# Designing a minibinder for a Sphingomonadales antibiotic biosynthesis monooxygenase

Target sequence: MSGAVFIYRWRVAAEHEAAFLDRWREATRDLGTRGGLGSLIGKNAEGDLVAIALWPDAQSREAAFATGGKAEPWPPSERLVTEQLDPLCDMWNLEAWKDLHR

Starting binder, the initial working design: SRRVRAVLQAMLELFAEEGLLTDEVREVLEAARREPSEETLDRAGEVLRREIGSGDAKVLQTIEFARFLQRLWEEAGDDPLMRKLVRVLAALQ

The predicted pose of the binder on its target:
Amino acid sequence: MSGAVFIYRWRVAAEHEAAFLDRWREATRDLGTRGGLGSLIGKNAEGDLVAIALWPDAQSREAAFATGGKAEPWPPSERLVTEQLDPLCDMWNLEAWKDLHR
Amino acid sequence: SRRVRAVLQAMLELFAEEGLLTDEVREVLEAARREPSEETLDRAGEVLRREIGSGDAKVLQTIEFARFLQRLWEEAGDDPLMRKLVRVLAALQ
Repeated sequence: MSGAVFIYRWRVAAEHEAAFLDRWREATRDLGTRGGLGSLIGKNAEGDLVAIALWPDAQSREAAFATGGKAEPWPPSERLVTEQLDPLCDMWNLEAWKDLHR
Repeated sequence: SRRVRAVLQAMLELFAEEGLLTDEVREVLEAARREPSEETLDRAGEVLRREIGSGDAKVLQTIEFARFLQRLWEEAGDDPLMRKLVRVLAALQ
């Protein structure tokens, strides 16, 4: 099974959430130009922000991050989790999922 | 600039305290502190992203560090070296 999945979780005060999402969108857009395969961010039951990012492999992600350094600093926030998942099974229907947002 | 050097000194001390100050990291941070420039900050950024990148330094993932960088960014105004230094450090968040 190929690919790598990264899970991130942040704690962000409500007053900083909009700015955080703006910055996250900018970072995600930039990573997409450097090999990222897309990402989704949502809020869990505790109110923390959780993102799921897809990459061809962990190495391509490291390379994309190594060429960073142009982005503004993140708003006040704490990153609680960074976790890599190596896919065992992949049964997503991403075309149908994306069609919900057309 | 005096402010850029002061921030670099503070980062040297923080990294030493947190066990992040390898020989290579020390070398590039000290070089940038002695002669702050686009070139020395770019070199430091490259080494820092290689040696500390991937976000394993918990002290750099705290709300306190985020607030510190945001304040430096706001206070930098049009100072290009301070803005570059903040971007170098933000890449480690």

Every structure here is computed, so read each effect on binding as a prediction rather than a measurement.

## L69N/R87E

Q: Binder L69, in helix 4, grazes target P73. Binder R87, in helix 5, rests on target K70 and hydrogen-bonds to its backbone. Is L69N/R87E a predicted upgrade or downgrade?

A: A large downgrade, with no reliable binding pose. Removing a hydrophobic side chain or reversing a charge could be responsible; this candidate cannot separate them.

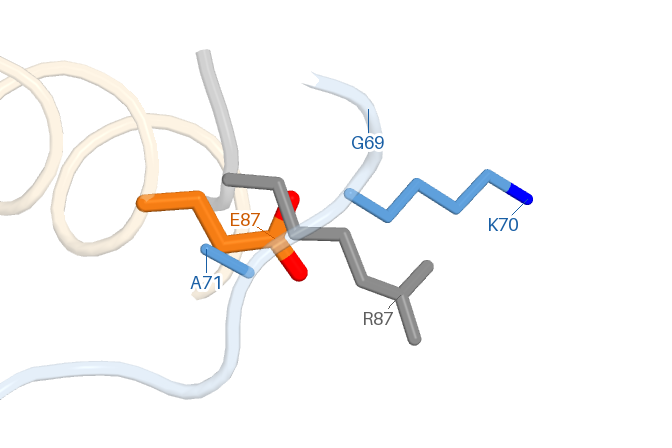
R87E near target G69, K70 and A71, with the old side chain gray, the new one orange and the target blue. In every panel, a dashed line is a polar contact in that particular model; the text follows the consensus of the predictions, so the two can differ.

## A90R

Q: Binder A90, in helix 5, sits against target P73. With A90R, would the modelled complex be more or less stable?

A: Much less stable, and its arrangement becomes uncertain. Alanine fits close to the proline ring, probably leaving too little room for a long, charged arginine.

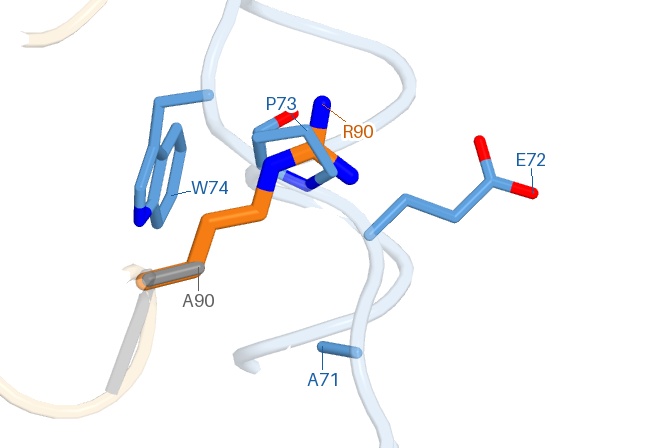
A90R laid onto the earlier pose, beside target A71 through W74.

## A90D

Q: What's the likely effect of A90D, which puts a short acid where the binder's alanine meets target P73?

A: Likely a large loss in binding, again without a dependable pose. Both charges fare badly, suggesting that this spot needs something small and nonpolar.

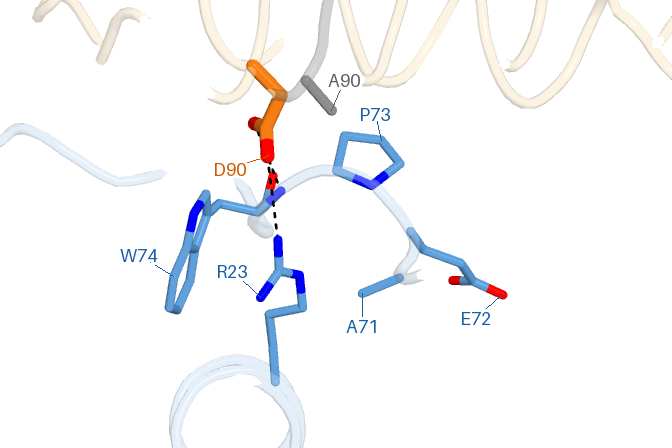
A90D with target R23 and A71 through W74.

## I63H

Q: Binder I63, in helix 4, lies against target P76 and S77, and its backbone hydrogen-bonds to that of S77. Would you classify I63H as enhancing, reducing or neutral for predicted affinity?

A: Strongly reducing. No convincing complex emerges. A flat, polar ring is probably a poor substitute for an aliphatic side chain against proline.

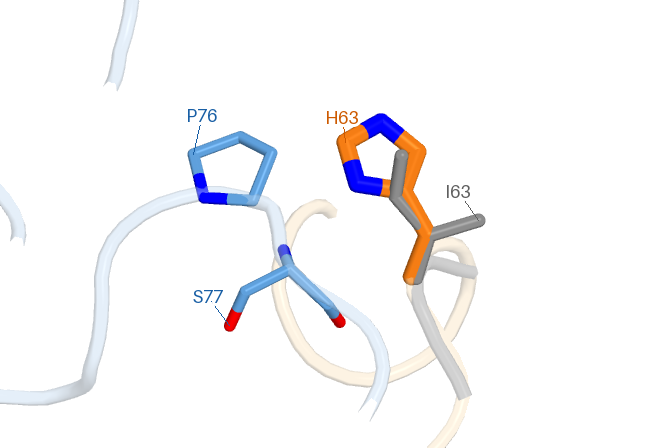
I63H laid onto the earlier pose, next to target P76 and S77.

## R87L

Q: Binder R87 offers target K70 both packing and a hydrogen bond. Predicted gain, loss or no change from R87L?

A: A large loss, with the binder's placement unresolved. Leucine keeps some hydrocarbon surface but has no polar tip, which may matter beside the target loop's backbone.

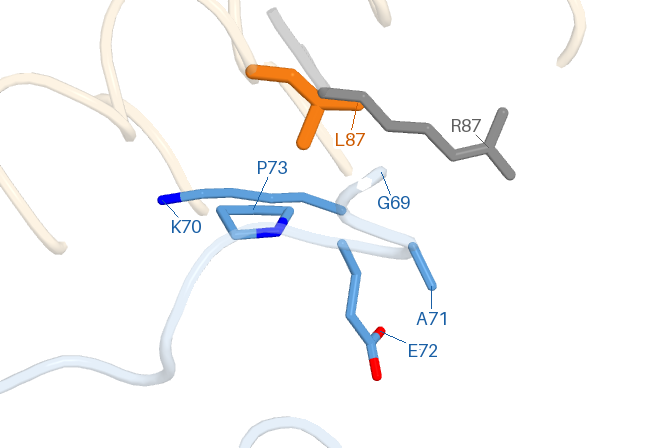
R87L alongside target G69 through P73.

## R49E

Q: Binder R49, in helix 3, contacts target A66 and G68 and hydrogen-bonds to the A66 backbone. For predicted binding, is R49E an upgrade or a downgrade?

A: A downgrade, and the pose is no longer trustworthy. Target A66 lies near a helix end, where free backbone carbonyls plausibly favor a positive hydrogen-bond donor over an acid.

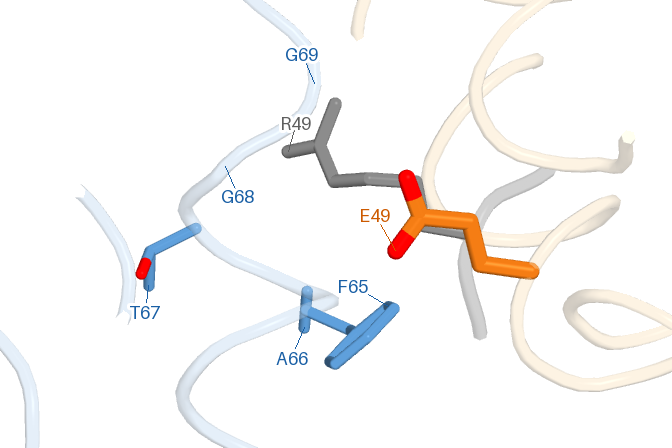
R49E near target F65 through G69.

## R87I

Q: If R87I replaced the binder arginine that leans on target K70, would the modelled complex be more or less stable?

A: Far less stable, with no settled pose. Isoleucine fares like leucine, strengthening the inference that a branched, purely hydrophobic side chain is unsuitable here.

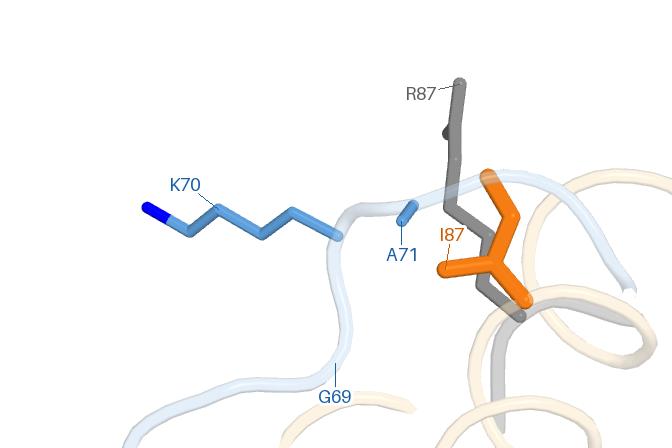
R87I beside target G69, K70 and A71.

## A66S

Q: Binder A66, in helix 4, touches target P76. What's the likely effect of A66S?

A: Likely a gain in binding, and this candidate becomes the working design. Serine keeps the P76 contact and hydrogen-bonds to the backbone of target P75 and S77. Elsewhere, binder R87 picks up target A71, while binder I63 loses its backbone bond to S77. The hydroxyl probably helps by satisfying the target's backbone while adding little bulk.

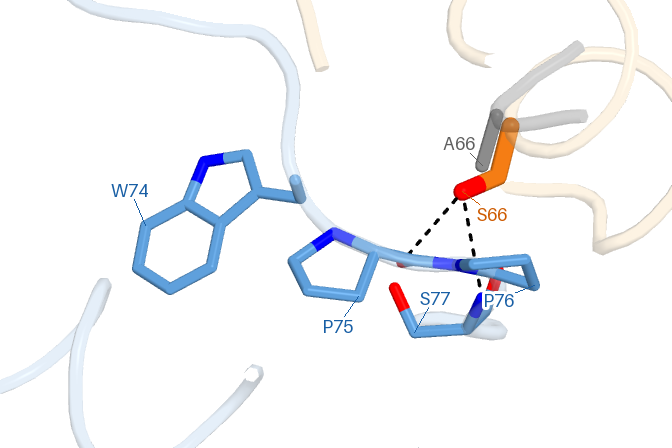
A66S against target W74 through S77.

## R87Q

Q: In the working design, binder R87 lies along target K70 and A71. Is R87Q predicted to be affinity-enhancing, affinity-reducing or neutral?

A: About neutral, so arginine stays. Glutamine contacts K70 and hydrogen-bonds to its backbone, but gives up A71. Positive charge appears optional if the side chain remains flexible and polar.

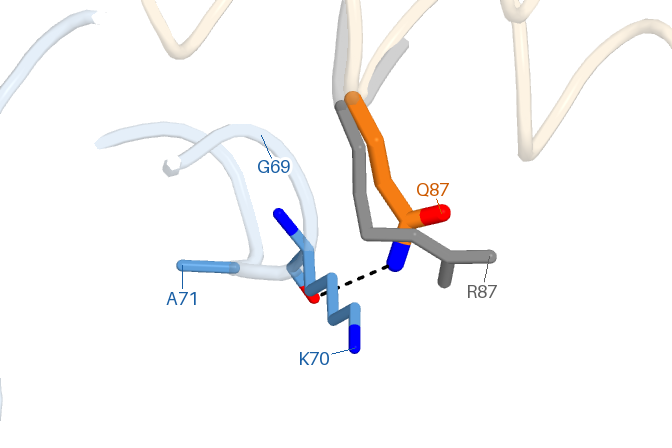
R87Q near target G69, K70 and A71.

## S66E

Q: Binder S66 touches target P76 and bonds to the backbone on either side of it. Predicted gain, loss or no change from S66E?

A: A large loss, leaving no credible pose. Glutamate is probably too long for a space that accepts alanine and serine, and it cannot donate a hydrogen bond as the hydroxyl does.

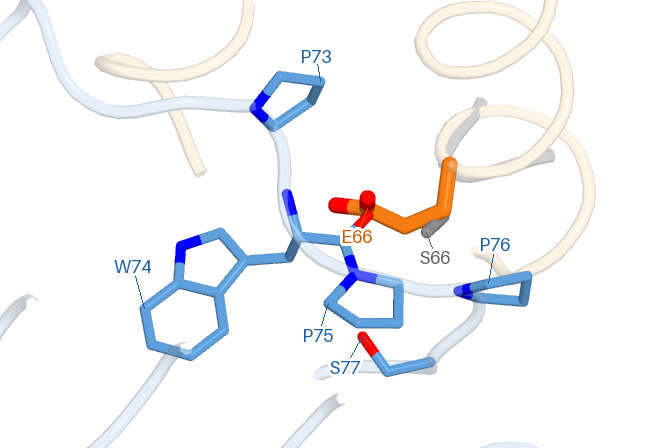
S66E with target P73 through S77.

## I63L/R87K

Q: Binder I63 rests on target P76 and S77, and binder R87 on target K70 and A71. Is I63L/R87K a predicted upgrade or downgrade?

A: An upgrade, and both mutations join A66S in the working design. Each new residue touches the same partners as before, so the contacts do not explain the gain. These conservative swaps may refine the fit, but neither can be credited alone.

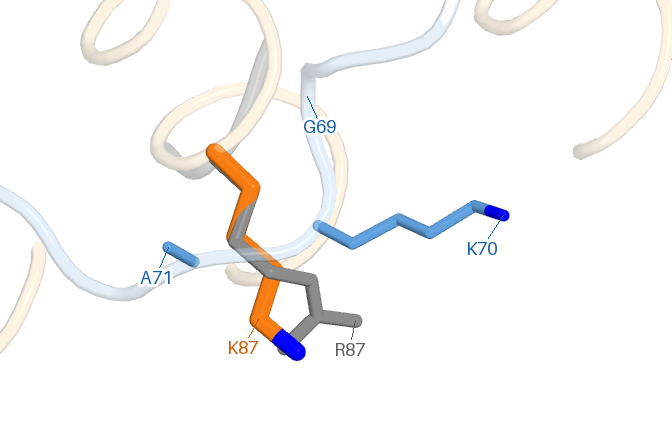
R87K beside target G69, K70 and A71.

## R49E/W73A

Q: Binder R49 now contacts target A66 and G68 and bonds to their backbones. Binder W73, in helix 4, covers target E72 and P73. With R49E/W73A, would the modelled complex be more or less stable?

A: Less stable, despite new contacts. Binder E49 touches target A66 through G68 and hydrogen-bonds to T67 and the backbone of T67 and G68. Binder K87 gains a salt bridge to target E72 and a backbone bond to A71, and binder V88 gains a backbone bond to target G69.

Binder A73, however, only brushes target P73. Losing the broad tryptophan surface may be costly, but R49E was also unfavorable alone, so the blame cannot be divided.

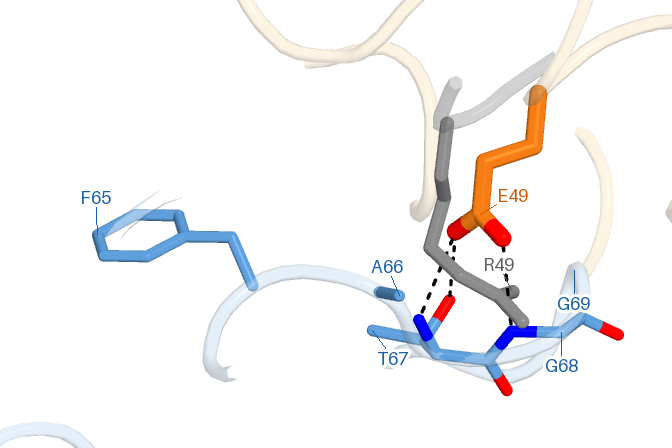
R49E among target F65 through G69.

## Q61N

Q: Binder Q61, in the loop before helix 4, touches target strand residue R79 and pairs with it backbone to backbone. What's the likely effect of Q61N?

A: Likely a gain in binding, and the working design takes it up. Asparagine retains the same contacts, so they offer no explanation. Perhaps the shorter side chain better suits the loop's conformation.

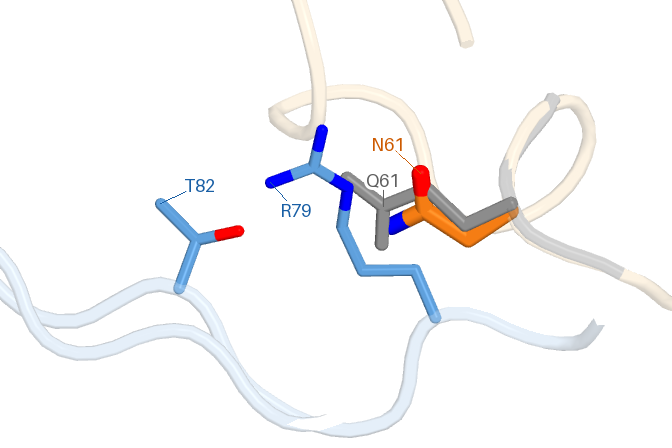
Q61N near target R79 and T82.

## F68W/K84E

Q: Neither binder F68, in helix 4, nor binder K84, in helix 5, has a lasting target contact. How would you classify the predicted effect of F68W/K84E on affinity: enhancing, reducing or neutral?

A: Roughly neutral, and neither mutation is kept. Binder W68 still has no consistent partner. Binder E84 and D42 both form salt bridges with target K70, while binder S66 loses its packing against target P76. The changes may cancel, or the charge pairs may be worth little in water.

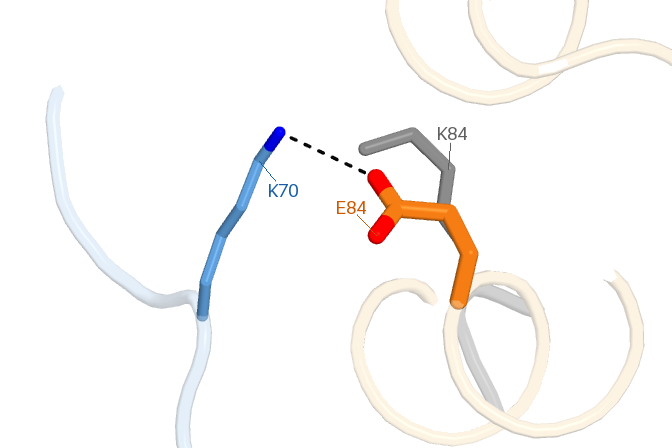
K84E and target K70.

## G53W

Q: Binder G53 sits in a loop after helix 3, with no persistent target contact. Predicted gain, loss or no change from G53W?

A: A loss. Tryptophan finds no regular partner either, so the contacts leave this unexplained. The loop may rely on backbone angles that glycine adopts most easily.

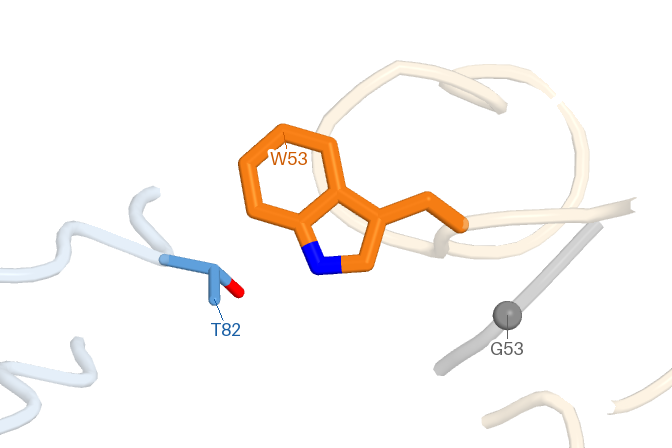
G53W and target T82, with the old binder laid onto the new pose.

## L63K

Q: Binder L63 lies against target P76 and S77. For predicted binding, is L63K an upgrade or a downgrade?

A: A large downgrade, with no well-defined complex. Isoleucine and leucine are accepted here while histidine and lysine are not, which points to a need for aliphatic, uncharged packing.

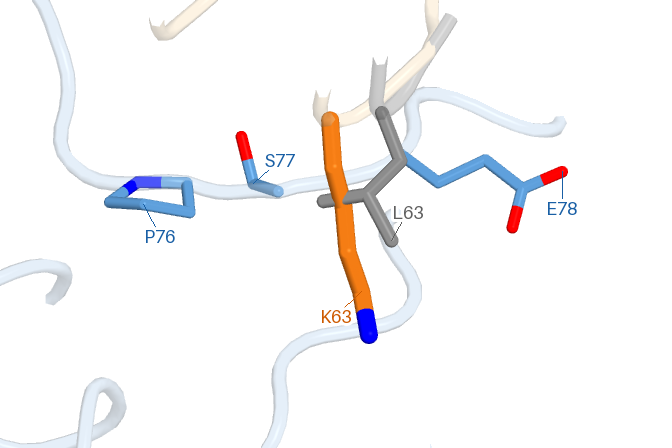
L63K near target P76, S77 and E78.

## G53W/K84E

Q: Binder G53 and K84 both lack steady contact with the target. Would G53W/K84E make the modelled complex more or less stable?

A: Less stable. Binder W53 now reaches target R61 and F65, binder E84 rests on target K70, and both E84 and binder D42 form salt bridges to that lysine. Binder R49 loses its packing on target G68. Since G53W also fares worse alone, the added contacts may fail to repay the loss of glycine.

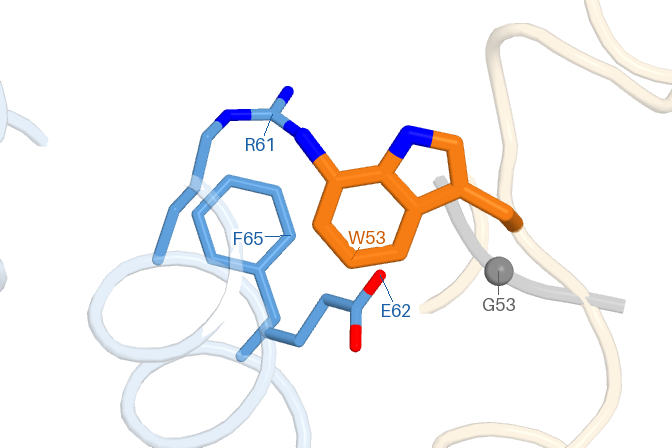
G53W beside target R61, E62 and F65.

## What this target wants from a binder

The best design carries Q61N/I63L/A66S/R87K. It has a confidently modelled interface and is predicted to bind far better than the start.

Final sequence: SRRVRAVLQAMLELFAEEGLLTDEVREVLEAARREPSEETLDRAGEVLRREIGSGDAKVLNTLEFSRFLQRLWEEAGDDPLMRKLVKVLAALQ

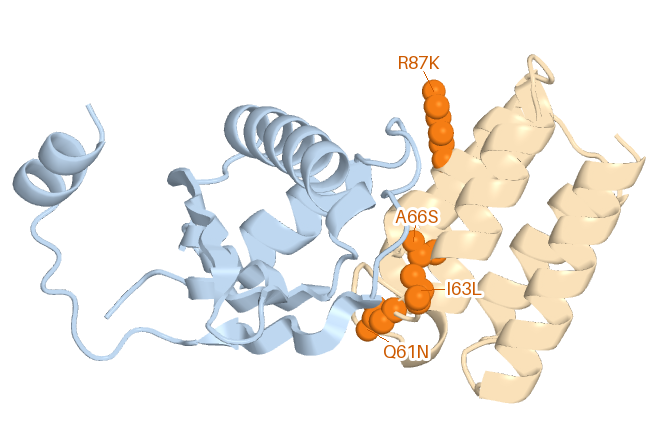
The final complex, with the target pale blue, the binder pale orange and the changed side chains as orange spheres.

The predictions favor a close fit along the target's proline-rich loop and the strand that follows. Around target P76, they favor an aliphatic residue at binder 63 and a small hydrogen-bond donor, serine, at binder 66. Binder R67 and Q70 also pack there, with Q70 bonding to the backbone of target P73 and W74.

Target P73 is covered by binder W73, V86 and A90. Position 90 appears to need a small, uncharged side chain. Keeping tryptophan at 73 is prudent, although its removal is never tested alone.

Toward the edges, the models favor arginine at binder 49, against the backbone of target A66 and G68, and a flexible polar residue at binder 87, such as lysine along target K70 and A71. Asparagine is preferred to glutamine at binder 61, which pairs with target R79. Binder Q93 bonds with target W74 and R79, and binder S54 touches target F65, though neither is varied.

The predictions argue against histidine or lysine at binder 63, glutamate at 49 or 66, arginine or aspartate at 90, leucine or isoleucine at 87, and tryptophan in place of G53. Extra salt bridges to target K70 bring no evident benefit. Here, small changes at existing contacts are favored over bulky additions and charge reversals.